Q: A histidine in one loop of the target meets the framework, CDR2 and CDR3 of this nanobody. The target is the addiction module toxin RelE from Amycolatopsis: MAMRLQLTSGLQVLEEWAINAPQADRNVIYEALFAVADGSAFLIYDIFGDGRDPHQFIILVKHDLVIRIGLRRTDSSFEIGYIGALEQGSPAAVWAEDSDGS

The starting binder, numbered sequentially rather than by an antibody scheme, is: EVQLLESGGGEVQPGGSLRLSCAASGFTISLGTMSWYRQAPGKQREWVSVILKTGTTEYAESVKGRFTISRDNAKNTLYLQMSSLRAEDTAVYYCAKKDLYGYGGKIRYYYFWGQGTLVTVKP

What are the comparisons based on?

A: Structures and outcomes alike are computed from models of the interface, not measured.

Q: Binder Leu100, in CDR3, rests against target Phe48, Leu60 and Leu86. Does the L100W mutant bind more tightly than the start?

A: No, predicted binding is weaker. The mutant has no reliable docking position, so contacts cannot explain it, but tryptophan may be too bulky for this hydrophobic patch.

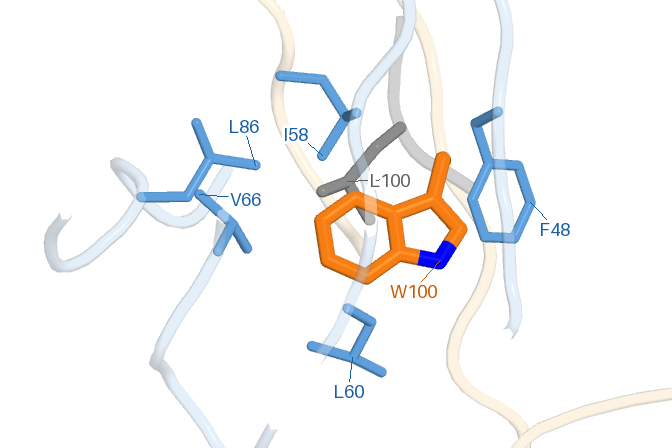
L100W near target Phe48, Leu60 and Leu86, with the old side chain gray, the new one orange and target residues blue. Here and below, any dashes link polar atoms that lie close in one sampled model; the text counts only contacts that most of the models share.

Q: Binder Asp99 touches target Phe48. Does D99E compromise recognition?

A: No, predicted recognition improves, and the change stays. Glu99 only grazes Phe48, while binder Lys98 gains contact with target Leu86, so the benefit may be indirect.

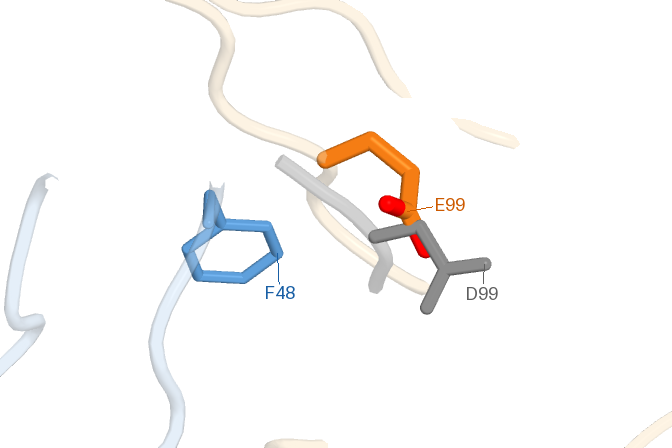
D99E beside target Phe48.

Q: Binder Gly102 makes backbone hydrogen bonds with target Gly49 and Gly51. What is the effect of G102R?

A: Unfavourable: modelled binding suffers. Arginine forms a salt bridge with target Asp50, but the binder shifts, and its Tyr103 loses a hydrogen bond to Asp50 and contact with target Arg52. Glycine probably allows a closer backbone fit.

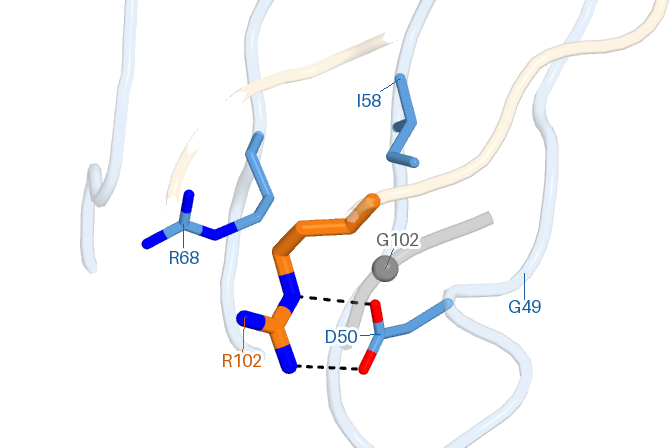
G102R near target Gly49, Asp50 and Arg68.

Q: Binder Gly32, in CDR1, brushes target Asp46, and Tyr110, in CDR3, contacts target Ala93. How would G32Y with Y110S fare?

A: Likely worse than the best design so far. Tyr32 still only brushes Asp46, Ser110 meets target Trp95, and the shifted binder's Leu52 leaves target Lys62. Neither change can be blamed alone.

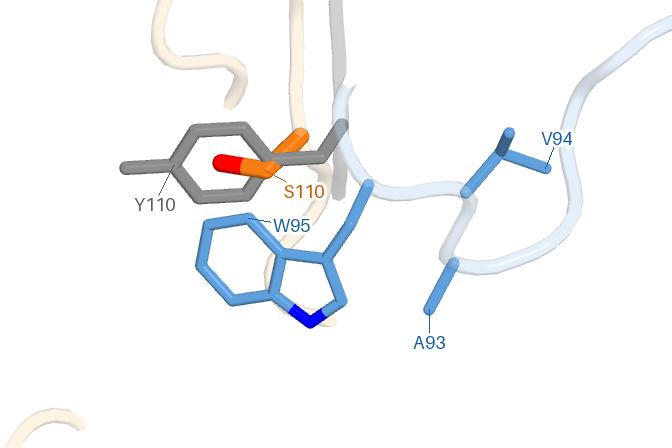
Y110S near target Ala93, Val94 and Trp95.

Q: What is the verdict on Y110E, replacing that same tyrosine against target Ala93?

A: Unfavourable; computed binding goes down. Glu110 finds no lasting partner. The binder moves, and its Lys98 leaves target Leu86, although its Glu58 gains a salt bridge with target Lys62. Negative charge may sit poorly near the target's acidic tail.

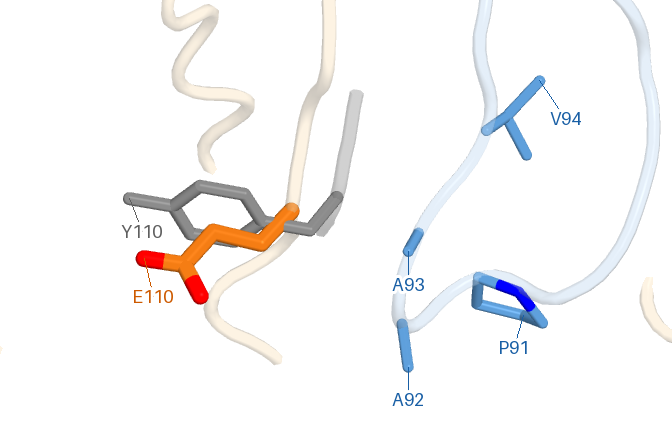
Y110E near target Pro91, Ala93 and Val94.

Q: Binder Leu100 now touches target Ile58 as well as Phe48, Leu60 and Leu86. What does L100F do to predicted affinity?

A: It falls. The mutant cannot be placed with confidence; a rigid ring may fit this patch less well than branched leucine.

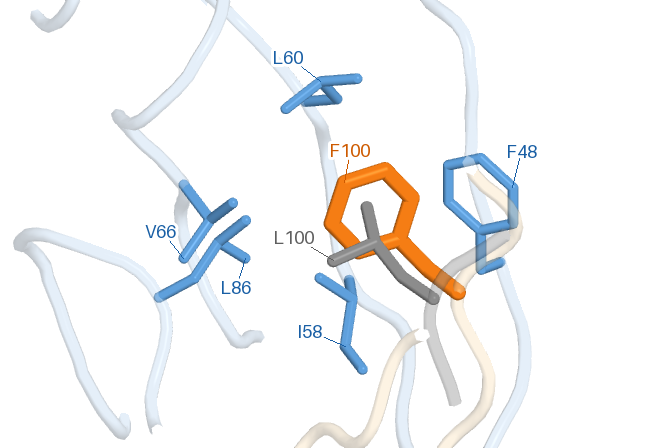
L100F laid onto the earlier design's pose, near target Phe48, Ile58, Leu60 and Leu86.

Q: Binder Glu58, in CDR2, lies against target Lys62. Does E58N tighten binding when paired with L100M at that hydrophobic patch?

A: No, predicted binding is essentially unchanged, and neither is kept. Met100 retains leucine's partners and adds target Val66, while Asn58 hardly reaches Lys62 and the binder shifts. Flexible methionine seems tolerated, though the two effects could cancel.

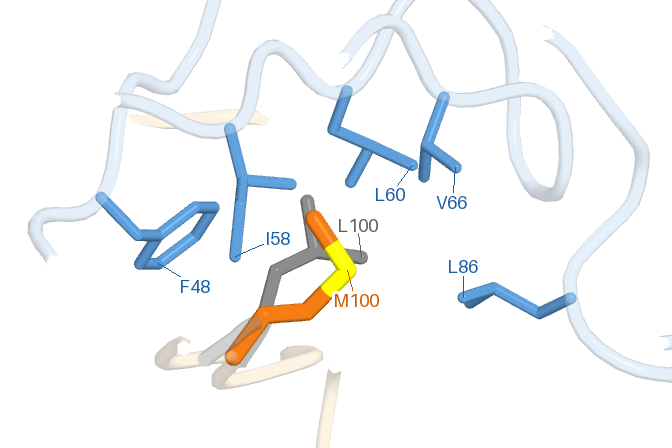
L100M, with the old binder laid onto the new pose, near target Phe48, Leu60, Val66 and Leu86.

Q: Binder Lys53, in CDR2, hydrogen-bonds to the backbone of target Phe42 and lies along Ile44, Tyr45 and Asp46. Binder Tyr109, in CDR3, contacts target Leu86 and Glu87. Do K53R and Y109R compromise recognition?

A: No, predicted recognition improves, and both carry forward. Arg53 adds hydrogen bonds to the backbone of target Leu43 and Tyr45. Arg109 keeps Leu86, bonds to the Glu87 backbone and forms a salt bridge with target Asp64. Arginine's broad hydrogen-bonding head plausibly suits both places, but the credit cannot be divided.

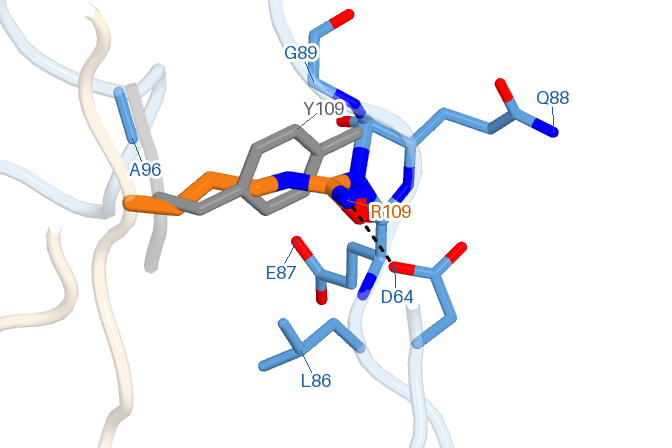
Y109R near target Asp64, Leu86 and Glu87.

Q: Binder Gly104 skims target Asp50 and Arg52, and binder Tyr110 now rests on target Trp95. How would you characterise G104W with Y110M?

A: Unfavourable: binding is expected to suffer. Trp104 meets Arg52 and Met110 meets target Glu97, but binder Tyr103 loses Arg52. Tryptophan may displace its neighbour, though either change could be responsible.

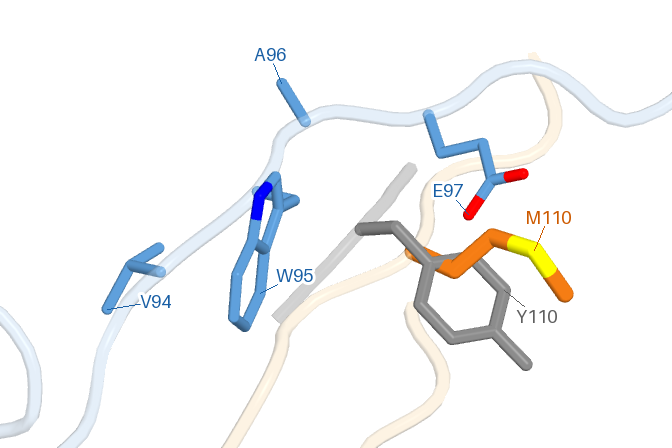
Y110M near target Val94, Trp95 and Glu97.

Q: Binder Thr54 touches target Ile44 and Tyr45. Binder Lys98 bonds to the backbone of target His63 and pairs with Asp64. How would T54I with K98I fare?

A: Likely better than the best design so far, so both stay. Ile54 keeps those neighbours and adds a backbone hydrogen bond with Ile44. Ile98 makes only glancing contacts, while binder Arg109 gains hydrogen bonds to His63. Hydrophobic packing at 54 may help, as may leaving His63 and Asp64 to the arginine; the pair does not separate these.

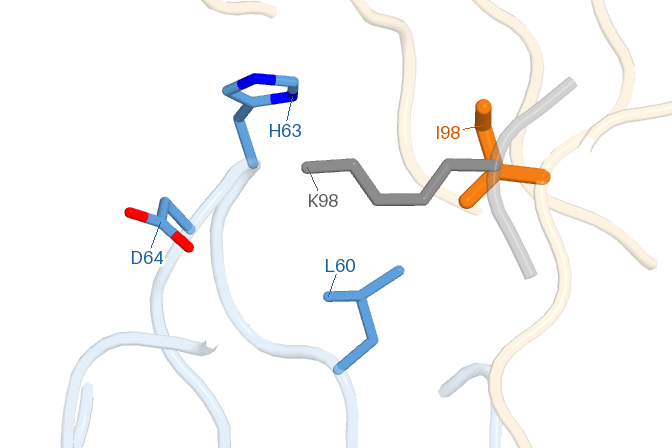
K98I near target Leu60, His63 and Asp64.

Q: Binder Arg109 now holds target His63, Asp64 and Leu86, and binder Leu100 still occupies its hydrophobic patch. What is the verdict on L100Y with R109F?

A: Strongly unfavourable; predicted binding drops sharply, and no dependable arrangement emerges. A ring at 100 and the loss of arginine's polar bonds may both contribute.

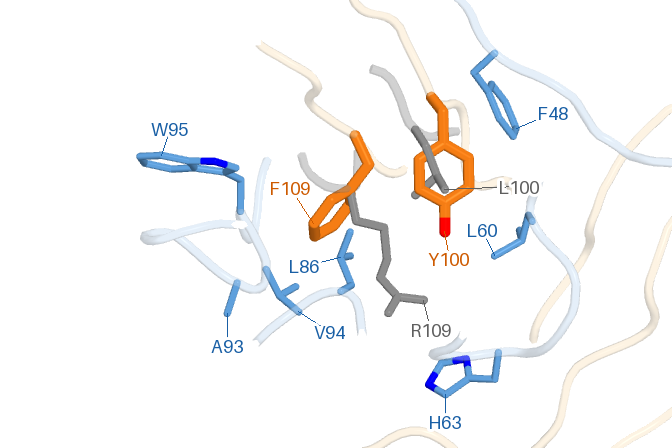
R109F and L100Y laid onto the earlier design's pose, near target Phe48, Leu60, His63 and Leu86.

Q: How does predicted affinity respond to R109T alone, replacing the same arginine?

A: It falls. Thr109 scarcely reaches target Leu86, the binder shifts, and its framework Trp47 loses a hydrogen bond to target His63. Short, neutral threonine presumably cannot replace the links to His63 and Asp64.

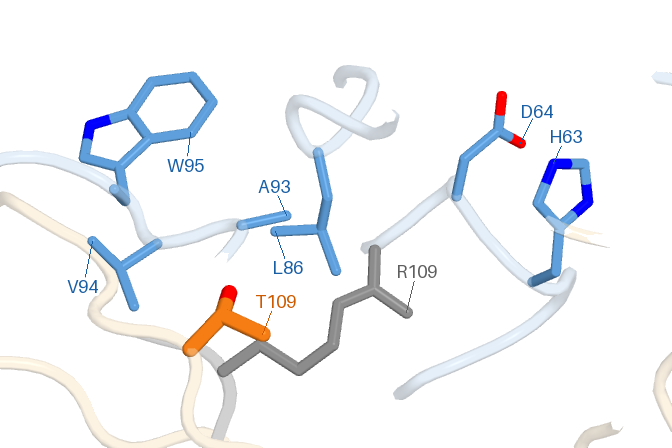
R109T near target His63, Asp64 and Leu86.

Q: Next door, binder Arg108 has no stable partner. Does changing both arginines, with R108H and R109P, tighten binding?

A: No, modelled binding is weaker. His108 stays unengaged, and Pro109 keeps only target Leu86 as the binder shifts. Lost polar bonds and proline's constrained backbone are plausible causes, though His108 may contribute.

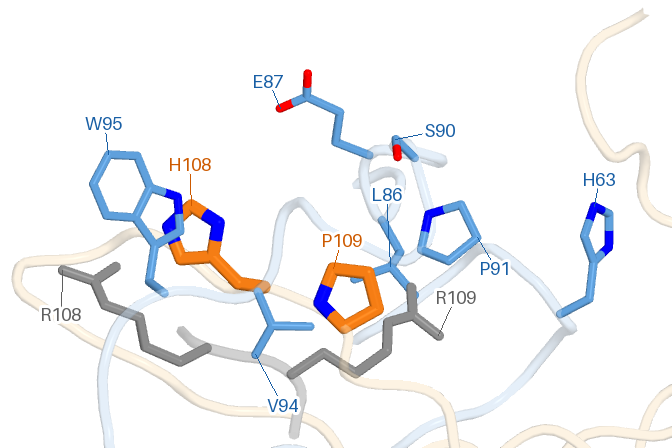
R109P and R108H near target His63, Leu86 and Glu87.

Q: Binder Leu52, in CDR2, leans on target Leu60. Does L52E compromise recognition?

A: Yes, predicted recognition is severely compromised. Glu52 bonds to the backbone of target Lys62, but the binder moves, and its Thr33, Trp47 and Arg53 lose hydrogen bonds to target Asp46, His63 and Tyr45, respectively. Burying a charge beside Leu60 is probably costly.

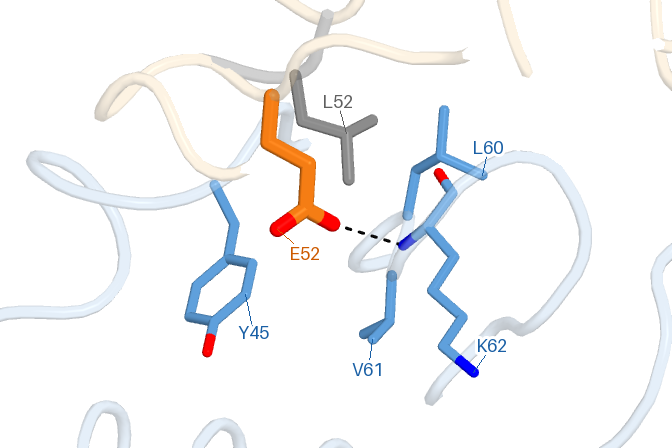
L52E near target Tyr45, Leu60 and Lys62.

Q: What is the effect of R108H alone, given that binder Arg108 lacks a steady contact?

A: Unfavourable: computed binding suffers. His108 grazes target Glu87, and the binder shifts, losing links that include the salt bridge from its Glu58 to target Lys62. Contacts at 108 do not explain this; arginine's charge may help at a distance.

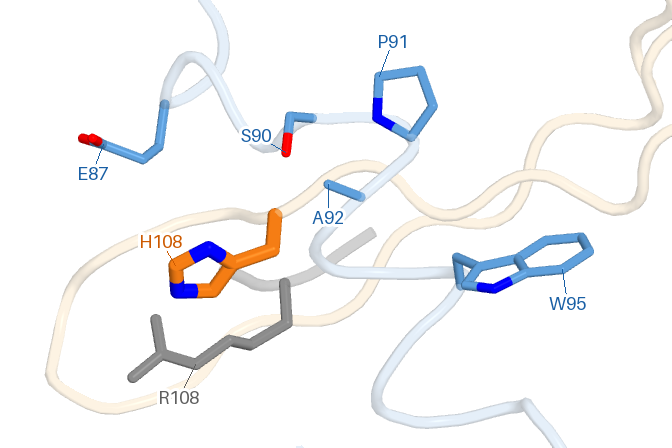
R108H near target Glu87, Pro91 and Trp95.

Q: Binder Tyr110 now has no consistent contact either. How would Y110K fare?

A: Likely better than the best design so far, and it is kept. Lys110 lies against target Val94. Binder Tyr103 and Gly104 gain backbone hydrogen bonds with target Asp50, while binder Ile54 and Gly102 lose their backbone bonds. Positive charge may suit the acidic tail, consistent with glutamate faring worse, though Lys110 forms no salt bridge.

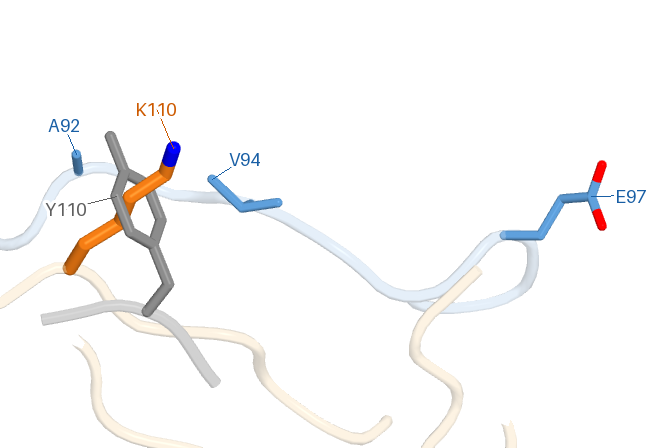
Y110K near target Ala92, Val94 and Glu97.

Q: Which design is best overall?

A: The one carrying K53R, T54I, K98I, D99E, Y109R and Y110K. It is predicted to bind far better than the start, with a confidently modelled interface: EVQLLESGGGEVQPGGSLRLSCAASGFTISLGTMSWYRQAPGKQREWVSVILRIGTTEYAESVKGRFTISRDNAKNTLYLQMSSLRAEDTAVYYCAKIELYGYGGKIRRKYFWGQGTLVTVKP

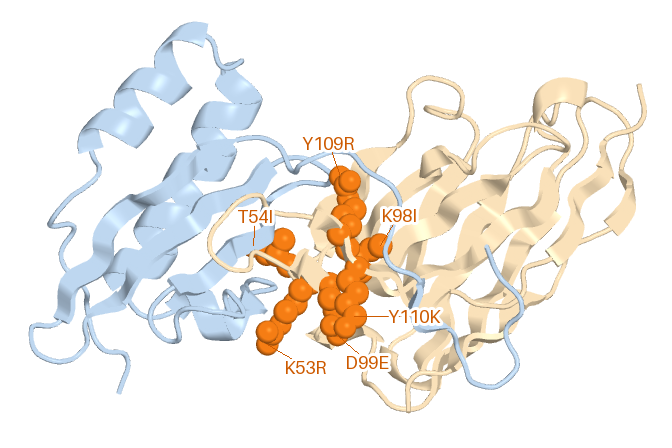
The final complex, with the target pale blue, the binder pale orange and side chains that differ from the start as orange spheres.

Q: What does this target want from a binder?

A: The predictions favour an aliphatic centre: binder Leu100 against target Phe48, Ile58, Leu60 and Leu86, and binder Leu52 against target Leu60. Around it they favour long polar side chains, especially binder Arg109 reaching target His63 and Asp64, and glutamate over aspartate at 99. Binder Thr33 holds target Asp46, while binder Trp47 and Glu58 also engage His63.

Binder Arg53 and Ile54 line target Ile44 and Tyr45, although they, like Ile98, are supported only by paired changes. The predictions also prefer glycine at binder position 102 and positive side chains at 108 and 110. They argue against aromatic rings at 100, negative charge at 52 or 110, and giving up the arginine at 109.